The starting design is a 65-residue minibinder that lays several strands and its N-terminal loop against its target, a bacterial cytoplasmic protein.

Target: MSQHWFEVKSNEGIVEVMLGWDTPLQWYHMCIDFSIHSSEDPLYTNLAEPDPYSVTLEYLQSVLERFEITDIEIKPGTTGLYEELLKDKQLNR

Starting design: QHKSLYLLEKISDEIGILFDTNGNKLQEVDLEKKTDKIYNAYVELDGEKRIGKAYKIPGRWVVLA

Predicted complex (target, then binder):
Amino acid sequence: MSQHWFEVKSNEGIVEVMLGWDTPLQWYHMCIDFSIHSSEDPLYTNLAEPDPYSVTLEYLQSVLERFEITDIEIKPGTTGLYEELLKDKQLNR
Amino acid sequence: QHKSLYLLEKISDEIGILFDTNGNKLQEVDLEKKTDKIYNAYVELDGEKRIGKAYKIPGRWVVLA
């Protein structure tokens, strides 16, 4: 299981973004929250999607855009995060 | 420390069994129904009591805690 963690600016203020490939569950996971240690509901989780298994990297980028997060990008040839996430899935790590 | 994913076997609307994603049983947990697809799960992780969120997905329950 891979886990990439970032503290970034958003239209909700400073948030924590956690995402990666979940090896046991075989999906890309993402959680956006004010604190990922909080017991409160997250601002976003793929677990609340109708089908968490169908979430693509392109969809996750659209979620970052919804929150106006620009310090990281899930796009080829930008921050390298897209390539890392593809590699995580390809290597199943 | 970051939130993690767990698996849940729901025994009733009030009691479940928490597993890690490798299938190891961790603890029995109290549940509180919020909707048909979302429950609160009262867990103790790393010596700390937390309220995790259990989500119904195709084929299983998954807890974010």

Binder L5, Y55, I57, R60 and V62 cover a largely hydrophobic patch that includes target L25, W27, L47 and Y53. The binder's first three residues lie along the target loop around I36, and binder K53 pairs with target D41. All the structures here are computed predictions, and the outcomes come from scoring their interfaces, not from measurement.

The first mutant, K53F, replaces the lysine that rests against target D41 and forms a salt bridge with it. It is predicted to bind worse than the start. No reliable pose emerges, so we can only infer that an uncharged ring is a poor partner for the carboxylate.

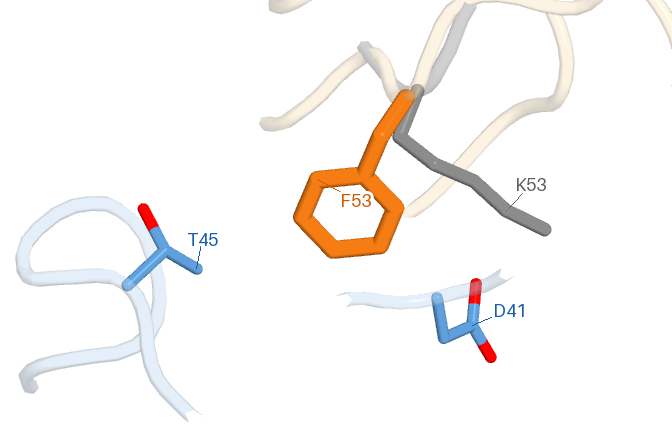
K53F laid onto the earlier pose, with the old side chain in gray, the new one in orange, and target D41 and T45 in blue. These views use one predicted model apiece and draw its polar contacts as dashes; the text follows the consensus of the predictions, so the two can differ.

Q1R and K3M come together. Binder Q1 contacts target H37, while K3 makes a salt bridge to target D33, touches I36 and hydrogen-bonds to the S38 backbone. Predicted affinity is about unchanged, and neither swap is kept. R1 takes over the D33 bridge and bonds to the target's S39 backbone, perhaps making up for the lysine, while M3 only grazes the surface.

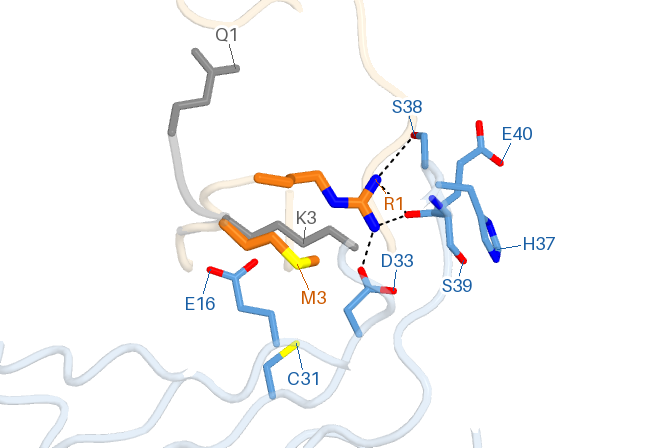
Q1R and K3M near target C31, D33, H37, S38 and S39.

Next, H2V is paired with Y55M. Binder H2 hydrogen-bonds to target W5 and touches I36, and Y55 lies across target T45, L47 and A48. This mutant scores below the start. It cannot be placed with confidence, and the loss of either ring could be responsible.

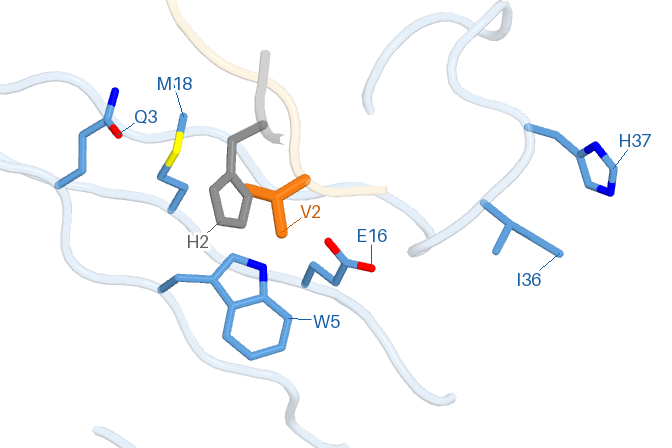
H2V with target Q3, W5, M18, I36 and H37.

H2R and K3F replace the histidine on target W5 and the lysine that bridges to target D33. The pair is predicted to stabilize the complex, and this becomes the working design. R2 forms a salt bridge with target E16 and leans on W5 and M18, F3 settles against target M18, C31 and I36, and both hydrogen-bond through their backbones to target Q3. Covering nonpolar surface with a ring plausibly repays the lost D33 bridge, though the credit cannot be divided between the swaps.

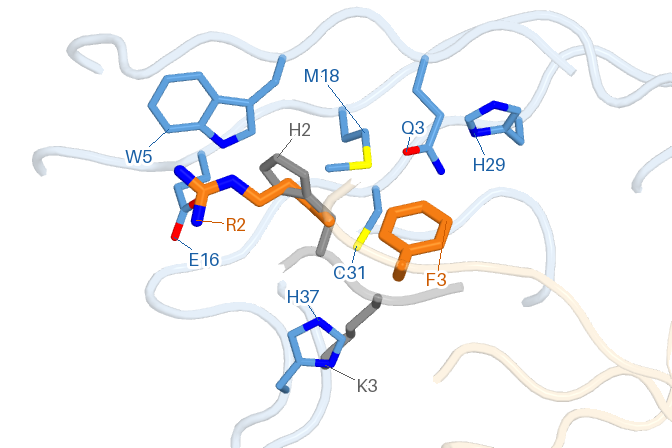
H2R and K3F among target Q3, W5, E16, M18 and C31.

Y55R exchanges the tyrosine on target T45, L47 and A48 for arginine. Predicted affinity is far lower than for the working design. There is no trustworthy pose to inspect, but a flexible, charged side chain probably suits this mostly nonpolar spot much less than a flat ring does.

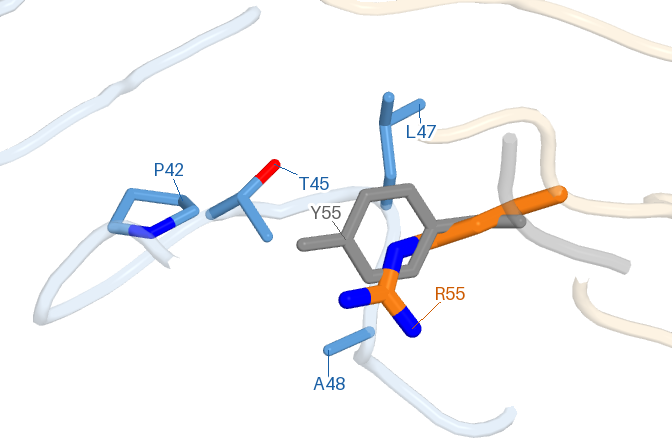
Y55R beside target P42, T45, L47 and A48.

Binder R50 lies against target H37 in the working design, and R50S shortens it to serine. The mutant is predicted to bind worse. S50 makes no consistent contact, which suggests that this position needs length to reach the target loop.

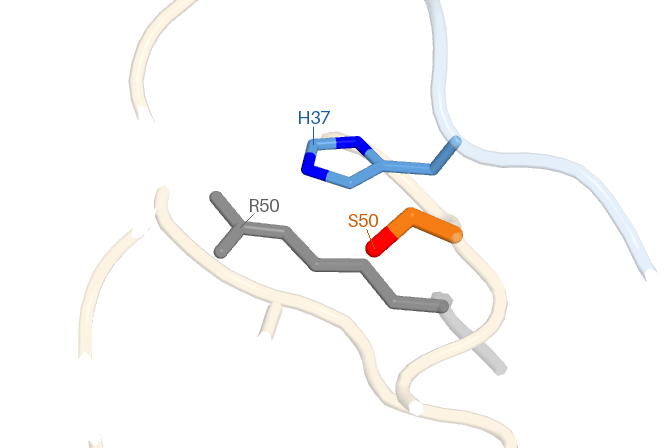
R50S and target H37.

R60Q changes an arginine on the binder's sixth strand that rests on target L25. It is predicted to bind far better and is carried forward. Q60 hydrogen-bonds to target Y53, and a neutral amide may fit the rim of the hydrophobic patch better than a long cation. Contacts also shift at a distance: binder F3 trades target I36 for W5 and F34, and binder R50 moves from H37 to I36. The gain may therefore reflect more than the new bond.

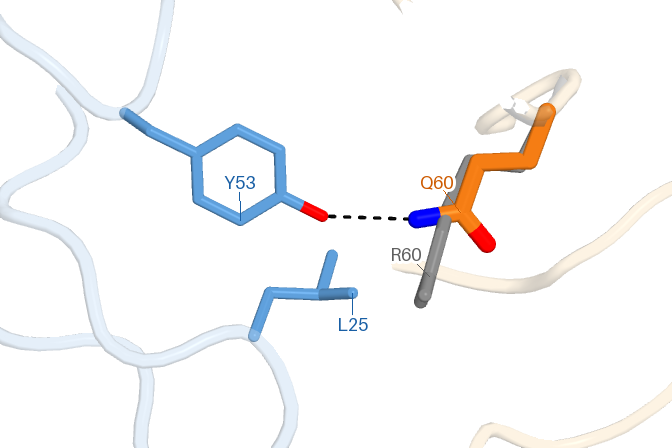
R60Q with target L25 and Y53.

On the first strand, L5F enlarges a leucine that touches target D22, L25 and W27. Predicted affinity is higher, so the swap joins the working design. F5 keeps those neighbours and adds target M1, H29 and L47, apparently filling room that leucine left empty. Elsewhere, binder N40 gains a hydrogen bond to the target's S39 backbone, and F3 returns to target I36. Binder K53 loses its salt bridge to target D41, so that particular pairing seems dispensable here.

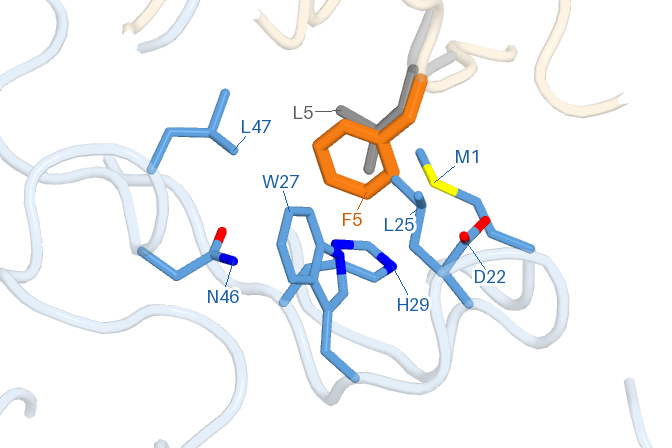
L5F among target M1, D22, L25, W27, H29 and L47.

By now binder R2 only brushes target M1 and Q3, and R2K turns it into lysine. The mutant scores level with the working design, which keeps its arginine. K2 just grazes target Q3, so a similar charge at a loosely engaged position presumably makes little difference.

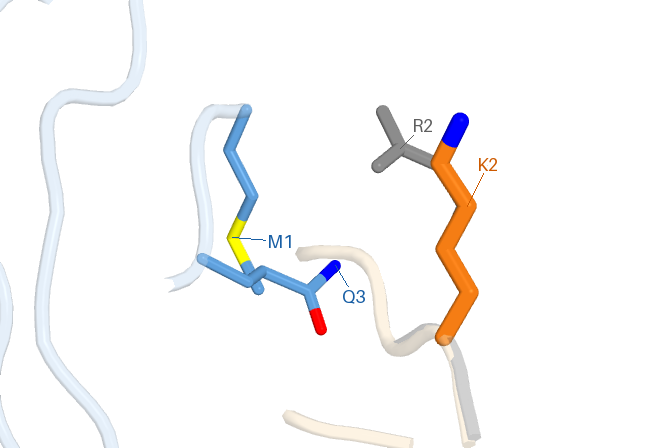
R2K near target M1 and Q3.

I57V trims a carbon from the isoleucine that sits on target W27, P52 and Y53. Predicted binding hardly moves, and I57 stays. Valine loses Y53 but still covers W27 and P52, which may be the contacts that matter most for this residue.

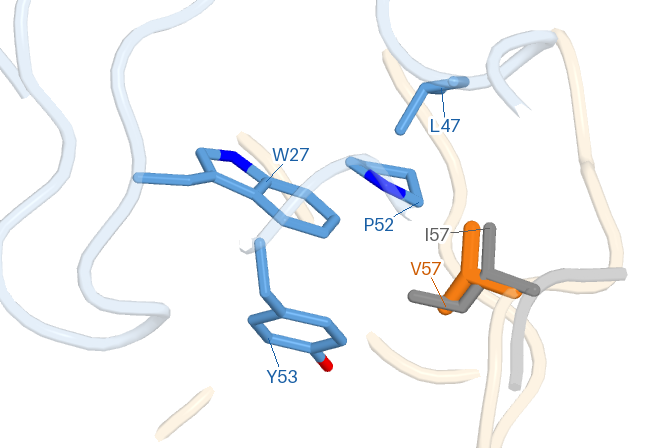
I57V with target W27, L47, P52 and Y53.

E32K and R50K alter a glutamate that skims target S39 and the arginine now on target I36. Together they leave predicted affinity about the same, and neither is adopted. K32 finds no lasting partner, while K50 still rests on I36. Set beside the serine mutant, this hints that reach matters more at position 50 than arginine's particular head group.

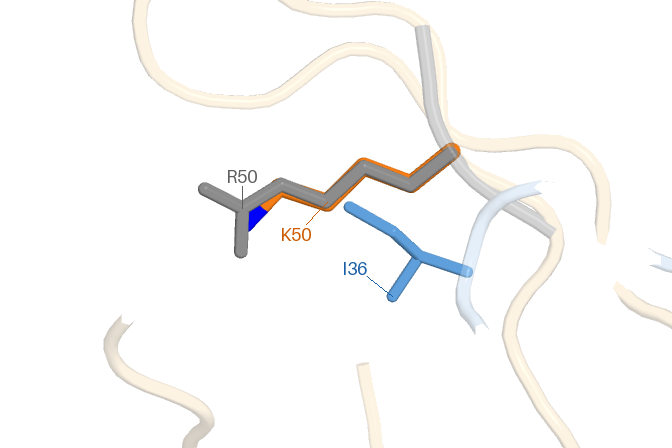
R50K beside target I36.

I57W puts tryptophan in place of the isoleucine on target W27, P52 and Y53. The swap is predicted to destabilize the complex. W57 retains those contacts and adds target L47, but the hydrogen bond from binder Q60 to target Y53 disappears. The bulky ring probably disturbs its neighbour at a cost that the extra packing cannot cover.

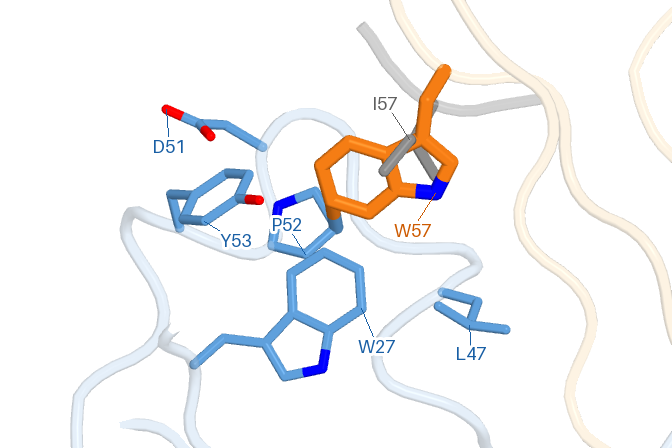
I57W among target W27, L47, D51, P52 and Y53.

Binder S4 has only a glancing contact with target M1, and S4N makes it an asparagine. The mutant is predicted to bind about as well as the working design and is not kept. N4 is just as loosely engaged, as one might expect at the edge of an interface.

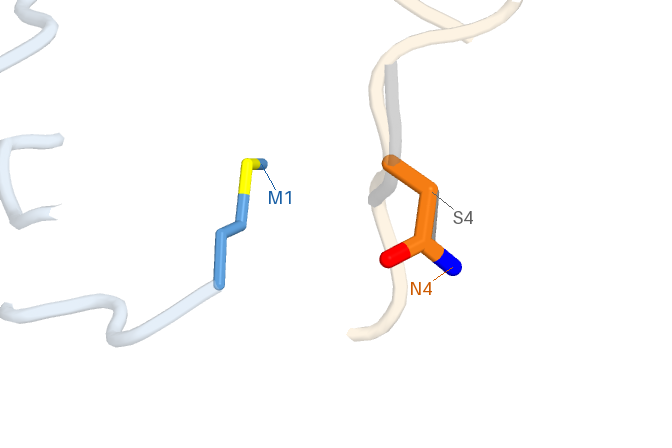
S4N near target M1.

F5H substitutes histidine for the phenylalanine surrounded by target M1, D22, L25, W27, H29 and L47. Predicted affinity is lower. H5 hydrogen-bonds to D22 and still touches M1 and H29, but lets go of L25, W27 and L47. The salt bridge from binder K53 to target D41 also returns. These polar gains appear to be worth less than the hydrophobic packing given up.

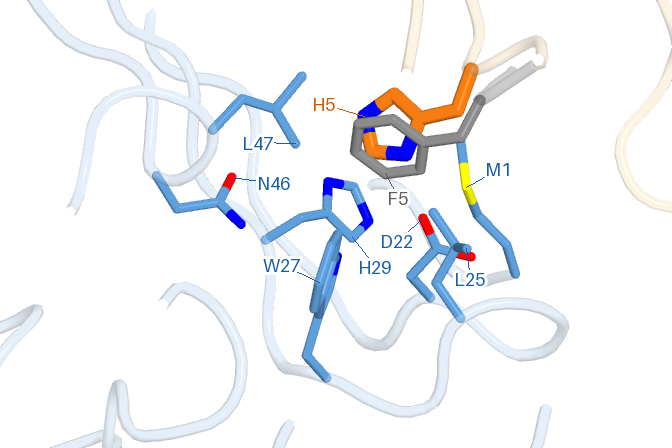
F5H with target M1, D22, L25, W27, H29 and L47.

R2L and V62F change the arginine that skirts target M1 and Q3 and the valine seated on target W27 and L47. This mutant scores below the working design. L2 scarcely meets the target, and although F62 adds target L25, both binder I57 and Q60 lose their hold on target Y53. That echoes I57W and suggests crowding by the ring, but neither swap is tested alone.

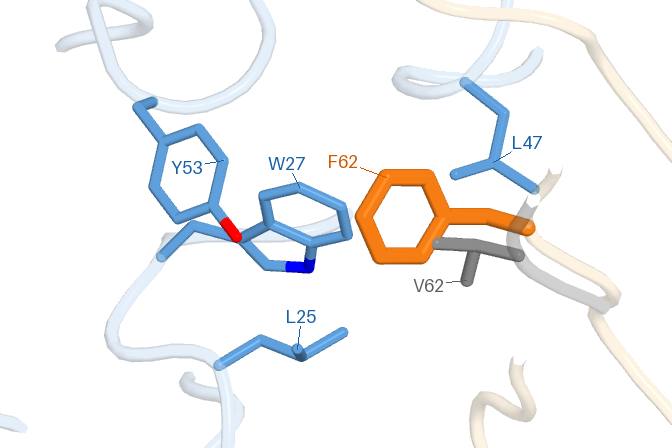
V62F among target L25, W27, L47 and Y53.

I38V shortens an isoleucine that only just reaches target D41. Predicted binding is essentially unchanged, and the working design stands. V38 makes the same faint contact, so the missing carbon probably contributes little to the interface.

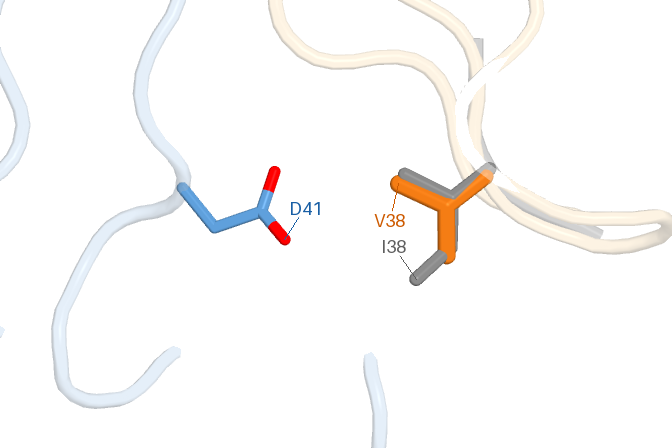
I38V near target D41.

The best design overall carries H2R, K3F, L5F and R60Q. It is predicted to bind far better than the start, and its interface is modelled with confidence.

Final design: QRFSFYLLEKISDEIGILFDTNGNKLQEVDLEKKTDKIYNAYVELDGEKRIGKAYKIPGQWVVLA

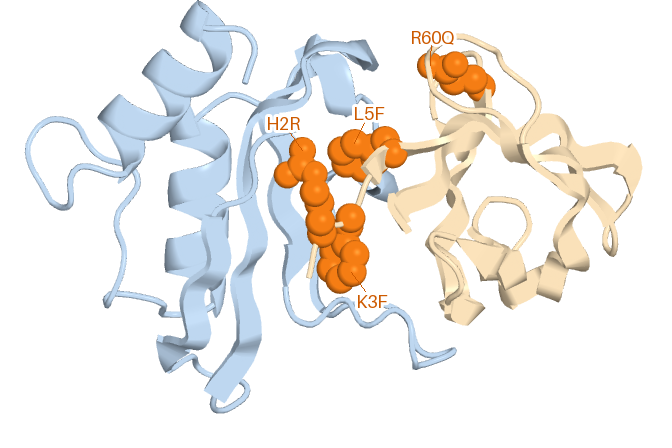
The whole final complex, with the target in pale blue, the binder in pale orange and the side chains that differ from the start as orange spheres.

For this target, the predictions favor well-fitted hydrophobic cover of the patch around L25, W27 and L47. On the binder, that means phenylalanine at position 5 in preference to leucine or histidine, tyrosine at 55, and compact branched residues at 57 and 62, with either isoleucine or valine serving at 57. At the rim, they favor glutamine at 60, within hydrogen-bonding reach of target Y53.

Along the target loop from F34 to D41, the favored binder has phenylalanine at 3, which arrived together with arginine at 2, and a long side chain at 50 to reach target I36. It also keeps lysine at 53, which ends up hydrogen-bonding to the backbone of target S38 and E40. Binder positions 2, 4 and 38 tolerate conservative swaps. The predictions argue against arginine at 55, phenylalanine at 53, a short residue at 50, and large rings at 57 or possibly 62, where added contact comes with the loss of the hydrogen bond to target Y53.